# Side-chain replacements in a minibinder against methylated-DNA--protein-cysteine methyltransferase

The target was a bacterial methylated-DNA--protein-cysteine methyltransferase.

Target sequence: MTAGSFTHLDTPLGRLLLTADQDGTLTSLHCARDVPAGLREDPEPFAAAREQLDAYFAGELRAFRLPLRAPGTEFRRRVWAALDEVPYGSTLTYGELAARIGAPRAAVRAVGGALGANPLLIVRPCHRVIGADGSLTGYAGGLDRKIRLLTLEGALRG

Starting binder sequence: QEYDFEYEAYLFMKDHYERLQLYKETGDESYYKTPYGPSSKADFLLSESEEAELKRIIENYERKHQ

Backbone model:
């Protein structure tokens, strides 16, 4: 029932779709082309996100300061909160992220599931989580985009 | 304090445990690969104690929730 808004943003990663709730709080950031039903095109709620994303891709911003709201299970929200603390230019493994939320290493696939469910690419940095062997494994926006993000941040060794 | 797992986490952990048993039986590397998440062999394989912990977590969840 809640009306929300959307806008598109052209970036070096291609065209992004941004959505926000009725309060203007960012709710998703994807590479998808289809707009969810019931949203109104309105660029105004996205002015801060546009400015910060432009600066990020220019190499001028290392930390986003945006209000975010992504509904999820308690487990997903714990993983996402820990993910938000991974700094620009750094990576960590799925096992290390599990440890940060007090979960055993046996929970690594559950952590991966929560990262795959992240609706806010880039601003919530799931691209910074890698496999224990150093492999990039997967990314909701595609491995090419993960490589580009890590390269921009100076986090990719080769 | 023990970490309390939700249903979603339980489903992933149960799937992981089942895939571990199948991998041990067949040697088929497809059981550890996925298009998403931690699909490396290093993320997939668990020590004996870690696997026992995984099994206990699964069983505890199932007992509580039938």
């Amino acid at each position: 029932m809640t009306a929300g808004s959307f806008t598109h943003l052209d970036t070096p990663l291609g065209r992004l779709l941004l959505t926000a709730d009725q309060d203007g709080t960012l709710t998703s950031l994807h590479c998808a082309r289809d707009v969810p039903a019931g949203l109104r095109e309105d660029p105004e709620p996205f002015a801060a996100a546009r400015e910060q994303l432009d600066a990020y891709f220019a190499g001028e911003l290392r930390a986003f300061r945006l209000p975010l709201r992504a509904p999820g299970t308690e487990f997903r929200r714990r993983v996402w909160a820990a993910l938000d603390e991974v700094p620009y230019g750094s990576t960590l493994t799925y096992g290390e992220l599990a440890a940060r939320i007090g979960a055993p290493r046996a929970a690594v696939r559950a952590v991966g599931g929560a990262l795959g469910a992240n609706p806010l690419l880039i601003v919530r940095p799931c691209h910074r989580v890698i496999g224990a062997d150093g492999s990039l494994t997967g990314y909701a926006g595609g491995l090419d985009r993960k490589i580009r993000l890590l390269t921009l941040e100076g986090a990719l060794r080769g | 304090q023990e970490y309390d797992f939700e249903y979603e986490a339980y489903l992933f952990m149960k799937d992981h445990y089942e895939r571990l048993q199948l991998y041990k039986e067949t040697g088929d590397e497809s059981y550890y690969k996925t298009p998403y998440g931690p699909s490396s062999k290093a993320d997939f394989l668990l020590s004996e104690s870690e696997e026992a912990e995984l099994k206990r977590i699964i069983e505890n969840y199932e007992r509580k929730h039938q």

All structures and binding effects described here came from computation, and none was measured.

## 1. Mutant E6D

E6D was predicted to benefit binding. In a binder loop, Glu6 had packed against target Thr73, Glu74 and Phe75, placing its negative charge near that of Glu74. The shorter Asp6 gave up this packing and a hydrogen bond to the Glu74 backbone, but kept those to Thr73 and the Phe75 backbone. It also escaped the like-charge approach, which may explain the gain. Elsewhere, the backbone of binder Pro38 gained a hydrogen bond to target Arg109. This mutant became the parent sequence.

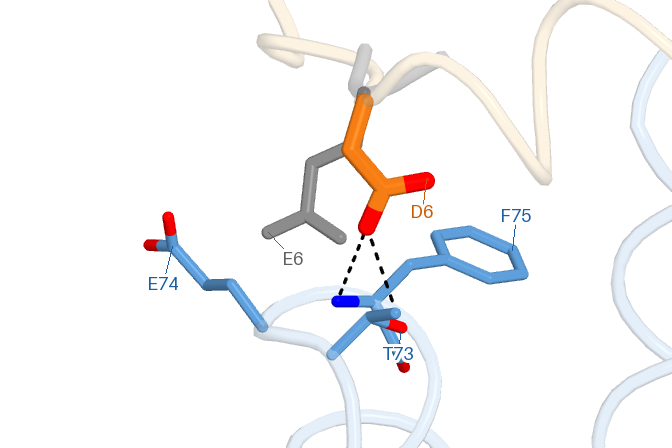
E6D is shown with the old side chain in gray, the new one in orange, and target Thr73, Glu74 and Phe75 in blue. The close-ups each come from a single predicted structure, whose polar contacts are dashed; the text counts only contacts that most of the models share.

## 2. Mutant A42E

The A42E variant bound the target worse in the model and was dropped. Binder loop residue 42 kept its backbone hydrogen bond to target Arg105, but its packing shifted from target Asp133 to Ala132. A larger, acidic side chain may have been poorly suited to a site beside Asp133.

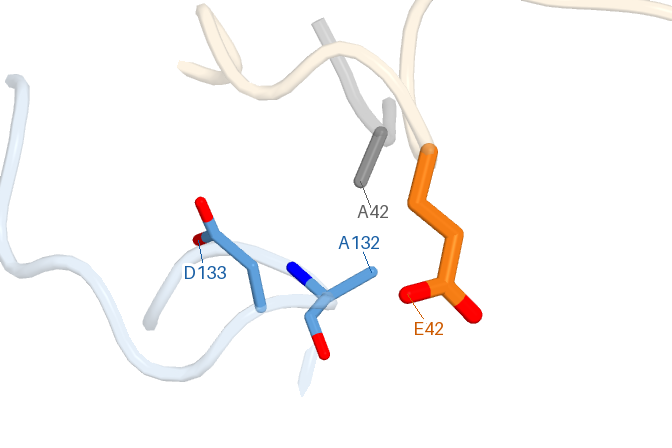
A42E is shown with target Ala132 and Asp133.

## 3. Mutant Y3W

The predicted affinity of Y3W stayed about level with that of the parent sequence, which was retained. Like Tyr3, Trp3 in the binder's N-terminal loop lay against target Phe75, Arg78, Ile101, Gly102 and Ala103. It added a hydrogen bond to the Gly102 backbone, but nearby binder Phe5 and Asp6 lost contacts, possibly offsetting this.

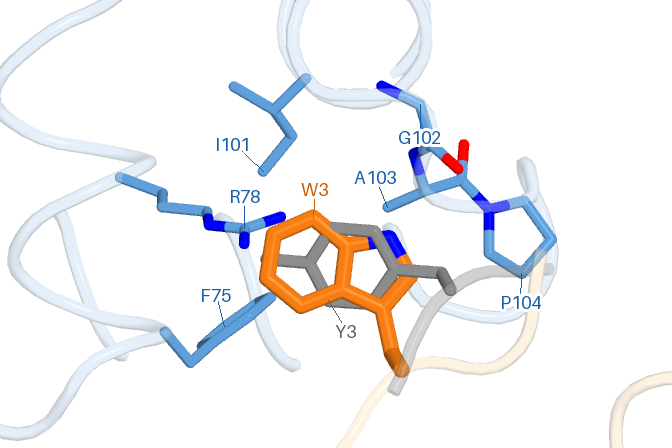
Y3W is shown with target Phe75, Arg78 and Ile101 through Pro104.

## 4. Mutant A9V/L46V

A9V/L46V shifted predicted binding downward and was not kept. In the binder's first helix, Val9 retained alanine's contact with target Phe75 and also reached Ala110, while binder Phe5 lost its hold on Phe75. Loop residue Leu46 had rested on target Ala106, whereas the shorter Val46 only grazed Arg105. Crowding at position 9 or lost hydrophobic packing at position 46 could have been responsible.

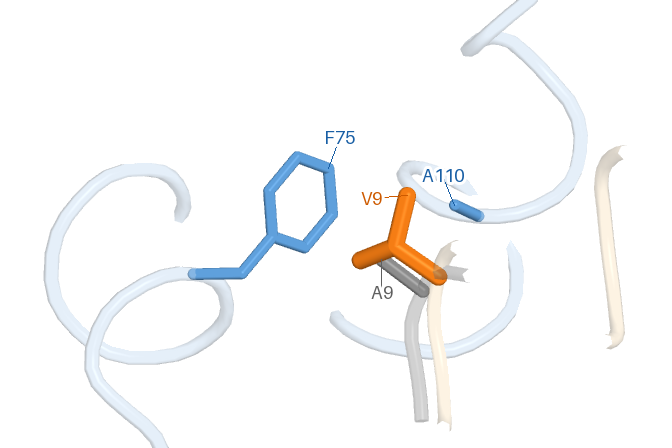
A9V is shown with target Phe75 and Ala110.

## 5. Mutant Y3F/G37F

With Y3F/G37F, computed binding was essentially unaffected, and the parent sequence stood. Binder Phe3 made the same packing contacts as tyrosine, suggesting that the hydroxyl was dispensable. Binder loop residue Gly37 had scarcely met the target, whereas Phe37 lay against target Tyr94, Gly116, Gly138 and Tyr139. The added contact brought the pair no net advantage.

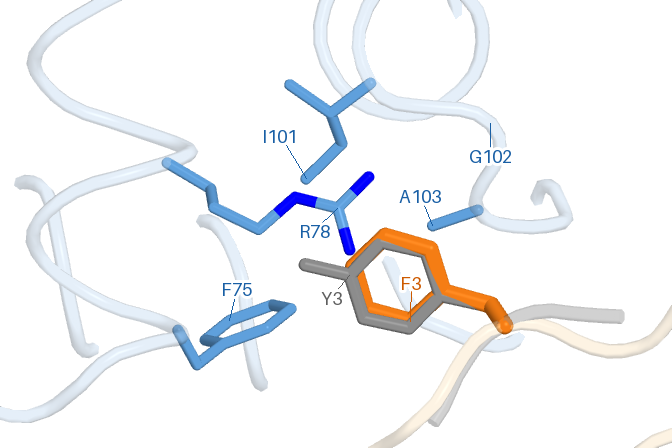
Y3F is shown with target Phe75, Arg78 and Ile101 through Ala103.

## 6. Mutant P35E/D43V

With P35E/D43V, the binder was predicted to bind less tightly, and both replacements were discarded. Binder loop position 35 had no stable target contact as either residue. Asp43 had lain against target Gly131 and Ala132 and hydrogen-bonded to the Ala132 backbone. Val43, whose side chain cannot form such a bond, packed on target Tyr94 and Val108 instead. Binder Pro38 and Leu45 lost backbone hydrogen bonds and Leu46 left target Ala106, suggesting a wider disturbance of the loop.

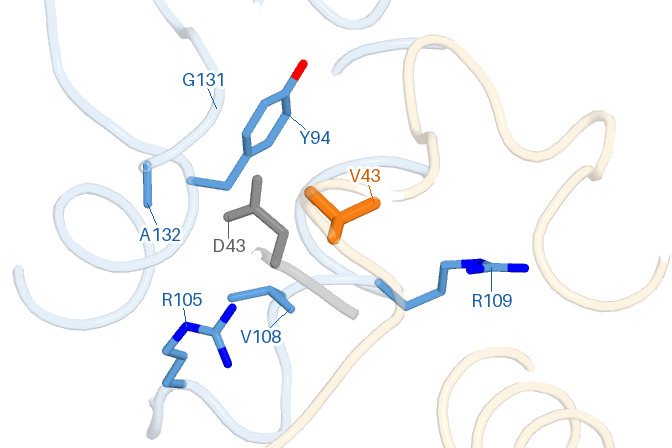
D43V is shown with target Tyr94, Val108, Gly131 and Ala132.

## 7. Mutant Y32I/D43H

Y32I/D43H was predicted to be strongly detrimental to binding and was not carried forward. Binder loop residue 32 kept its backbone hydrogen bond to target Arg109. His43 preserved aspartate's contacts, including the hydrogen bond, and added target Tyr94 and Val108. As with Val43, this new packing coincided with binder Pro38 losing its bond to Arg109 and Leu46 leaving target Ala106. The loop may have been displaced, although a cost from removing the Tyr32 ring could not be excluded.

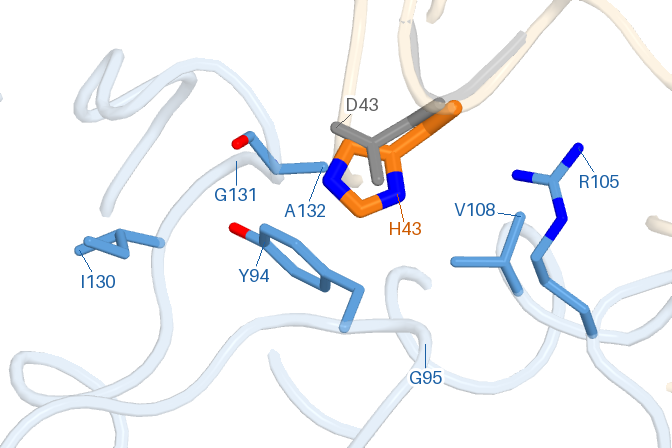
D43H is shown with target Tyr94, Val108, Gly131 and Ala132.

## 8. Mutant E50R

The E50R variant was modelled as a weaker binder and was set aside. Glu50, in the binder's second helix, had packed against target Arg105 and formed a salt bridge with it. Arg50 kept the packing but put positive charge beside positive charge, and the backbone of binder Leu45 lost its hydrogen bond to Arg105. Loss of the complementary charge was the likely cause.

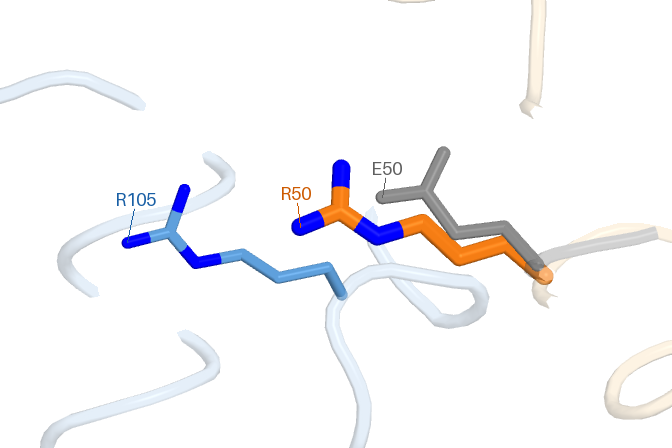
E50R is shown with target Arg105.

## 9. Mutant F12A/S40N

The predicted affinity of F12A/S40N rose above that of the parent sequence. Phe12, in the binder's first helix, had covered target Arg109, Ala110 and Gly113. Ala12 touched only Arg109, but binder Ala9 and Met13 now reached Ala110, perhaps because the helix could settle closer. In the binder loop, Ser40 had only brushed the target, whereas Asn40 packed against target Asp133. The two contributions could not be separated, and the pair became the new parent sequence.

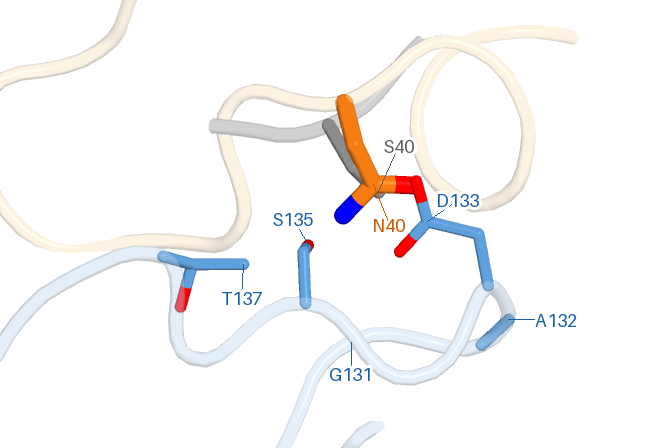
S40N is shown with target Gly131, Ala132, Asp133, Ser135 and Thr137.

## 10. Mutant E50W

For E50W, the predicted change in binding was downward, so Glu50 was kept. Binder Trp50 spread over target Arg105, Ala106 and Val108 but could not form the salt bridge, and binder Ala9, Ala12 and Pro38 lost contacts at target Arg109 and Ala110. Together with E50R, this suggested that the negative charge was worth more here than added bulk.

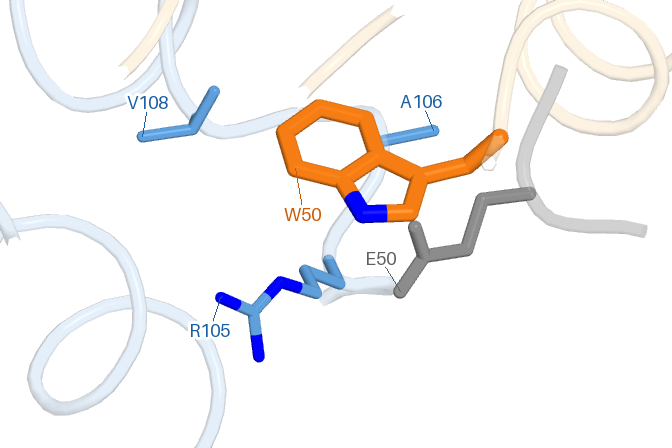
E50W is shown with target Arg105, Ala106 and Val108.

## 11. Mutant D15W

Computed binding suffered with D15W, which was not adopted. Position 15, in the binder's first helix, made only marginal contact with target Arg109 as either residue, but the mutant lost the backbone hydrogen bond from binder Tyr32 to that arginine. Removing a nearby negative charge or adding a bulky ring may have unsettled this site.

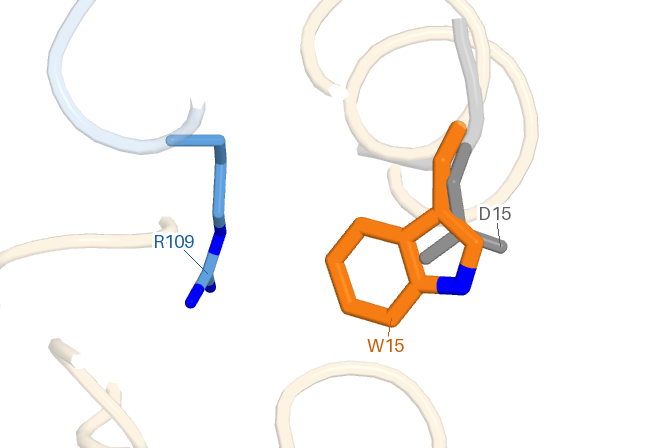
D15W is shown with target Arg109.

## 12. Mutant L45D/I57F

With L45D/I57F, the modelled binder appeared to hold the target less tightly, and the parent sequence was retained. Binder loop residue 45 kept its backbone hydrogen bond to target Arg105. In the second helix, Phe57 packed on target Pro104, which Ile57 had only skimmed. Binder Met13 lost contact with target Ala107, and binder Asp43 with target Gly131. These small changes did not clearly explain the decline.

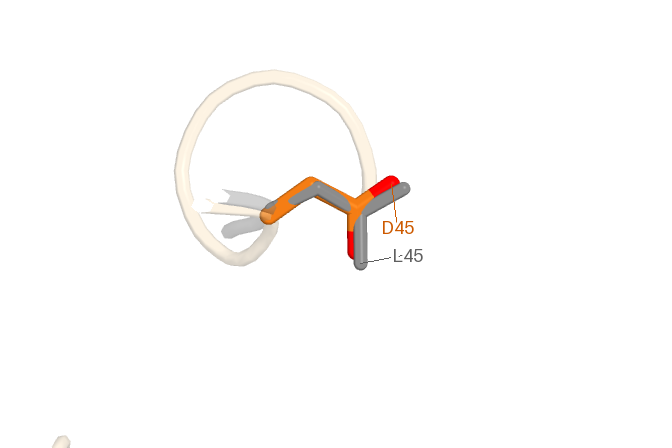
L45D is shown with no target residue close enough to be drawn.

## 13. Mutant Y3L/A12F

Y3L/A12F was predicted to be neutral for binding and was not kept. Binder Leu3 touched target Arg78 and Ala103, giving up tyrosine's packing on Phe75, Ile101 and Gly102 and its hydrogen bond to the Ile101 backbone. The restored binder Phe12 contacted target Gly113 as well as Arg109. Unless the two effects cancelled, the small side chain at position 12 was not essential to the earlier gain.

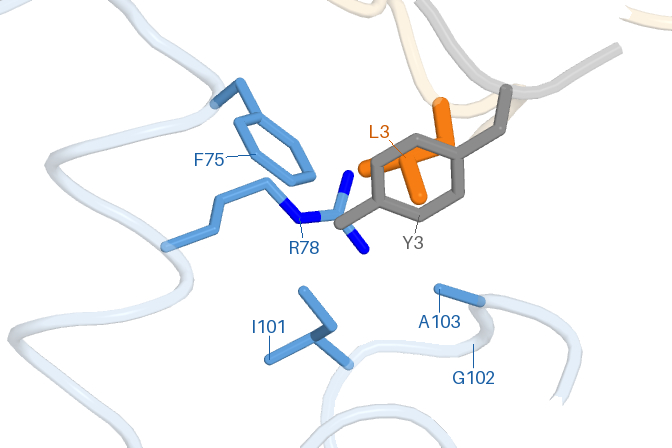
Y3L is shown with target Phe75, Arg78 and Ile101 through Ala103.

## 14. Mutant Y3I/T34S

The Y3I/T34S variant was predicted to bind the target better and became the parent sequence. Binder Ile3 kept tyrosine's contacts with target Phe75, Gly102 and Ala103 and added Arg78, while losing the packing and hydrogen bond at Ile101. In the binder's long loop, Ser34 lay against target Arg109 as threonine had. The contacts offered no clear reason for the improvement, and neither replacement could be credited alone.

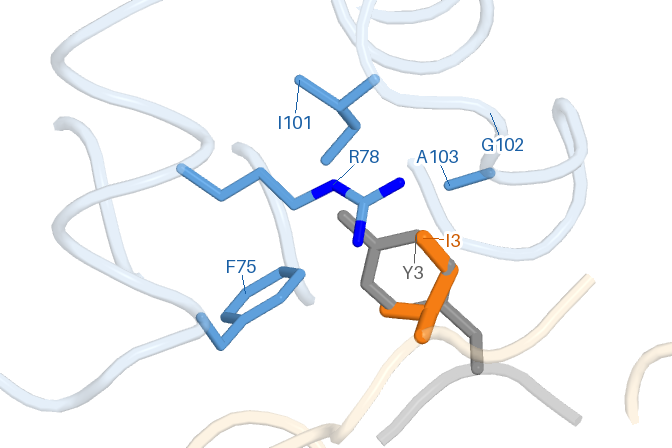
Y3I is shown with target Phe75, Arg78 and Ile101 through Ala103.

## 15. Mutant G37N

The expected affinity of G37N remained close to that of the parent sequence, which was unchanged. Like glycine, binder Asn37 made only glancing contacts, now extending to target Tyr94 and Thr137. Binder Ser34 traded packing on target Arg109 for a hydrogen bond, while binder Tyr36 lost its backbone pairing with target Gly113. These changes may have balanced out.

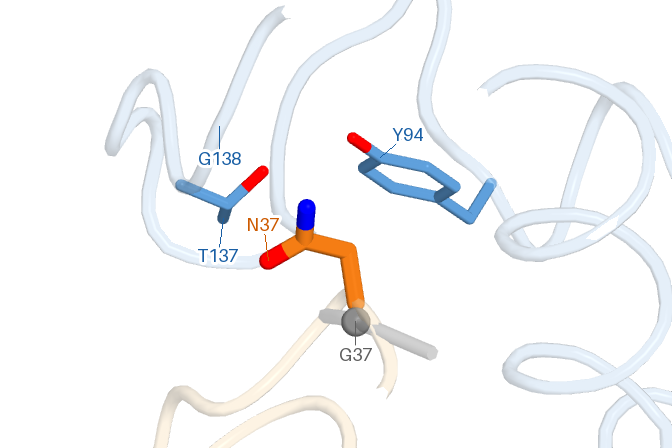
G37N is shown with target Tyr94, Thr137 and Gly138.

## 16. Mutant I3V

I3V moved predicted binding in neither direction, and Ile3 was kept. Binder Val3 retained target Phe75, Gly102 and Ala103 but no longer reached Arg78, which instead formed a hydrogen bond with the backbone of binder Gln1. A smaller branched side chain seemed sufficient for this largely nonpolar patch.

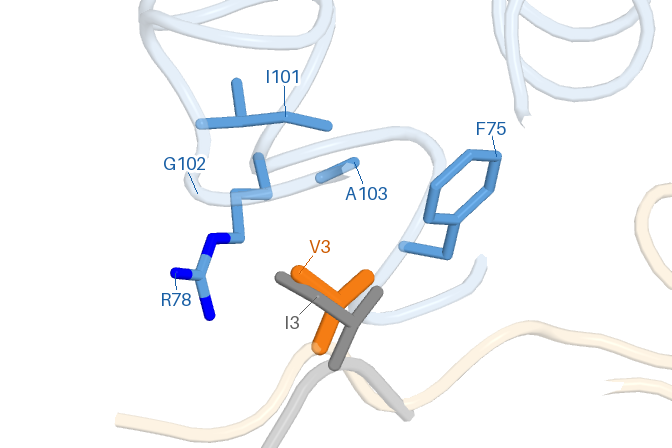
I3V is shown with target Phe75, Arg78 and Ile101 through Ala103.

## 17. Mutant G37T

Modelled binding was largely unaffected by G37T, which was not carried forward. Binder Thr37 packed on target Tyr94, unlike glycine, and binder Asp15 gained a salt bridge with target Arg109. As with Asn37, binder Ser34 formed a hydrogen bond to Arg109 while binder Tyr36 lost its bond to target Gly113. A side chain at position 37 again seemed to exchange contacts without net benefit.

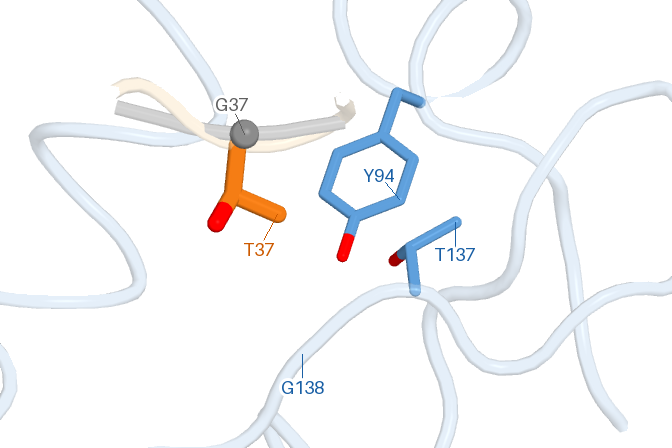
G37T is shown with target Tyr94, Thr137 and Gly138.

## 18. Mutant I3V/E53V

With I3V/E53V, the binder was predicted to bind about as tightly, and the parent sequence stood. Binder Val3 again lost contact with target Arg78. In the second helix, Val53 packed on target Pro104 as glutamate had. Because I3V alone had been neutral, the charge at position 53 probably contributed little.

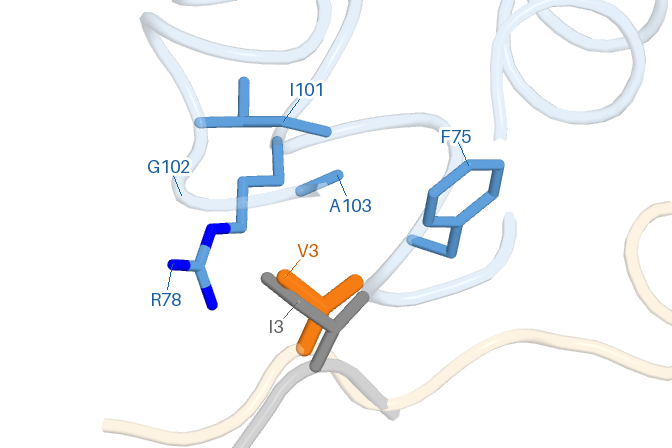
I3V is shown with target Phe75, Arg78 and Ile101 through Ala103.

## Final design and interface preferences

The best design was mutant 14, which carried Y3I/E6D/F12A/T34S/S40N. It was predicted to bind far better than the starting binder, with a confidently modelled interface.

Final binder sequence: QEIDFDYEAYLAMKDHYERLQLYKETGDESYYKSPYGPSNKADFLLSESEEAELKRIIENYERKHQ

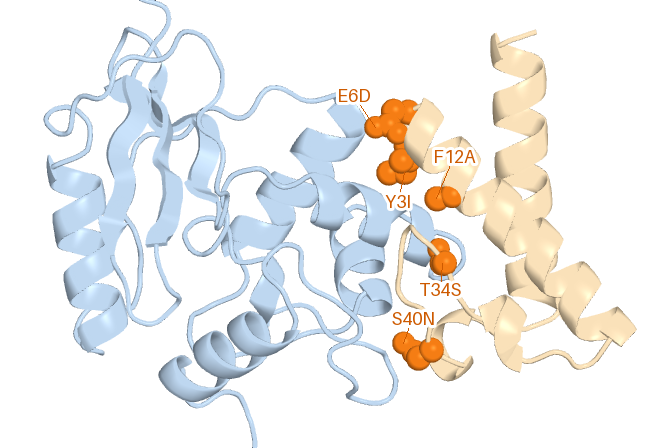
The final complex is shown with the target in pale blue, the binder in pale orange and the side chains that differ from the start as orange spheres.

The predictions favored a binder organized around target Arg105 and Arg109. Arg105 was met by the backbones of binder residues 42 and 45 and by an acidic side chain at position 50. Arg109 was held by the backbones of binder residues 32 and 38, with residues 12, 16, 34 and 36 packed around it. Near target Thr73 and Glu74, aspartate was preferred to glutamate at binder position 6.

Nonpolar binder side chains at positions 3, 5, 9 and 13 covered the surface around target Phe75 and Ala110, while Leu46 and Leu54 rested on target Ala106. Position 3 accepted aromatic or branched hydrophobic residues, and positions 37 and 53 tolerated the replacements tried. Ile3 with Ser34, and Ala12 with Asn40, were favored as pairs.

The predictions argued against removing the charge of binder Glu50, placing glutamate at position 42 beside target Asp133, and introducing tryptophan at position 15. Less certainly, because the replacements came in pairs, they favored keeping binder Ala9, Tyr32, Pro35, Asp43, Leu45, Leu46 and Ile57. Larger side chains often added contacts without improving predicted binding.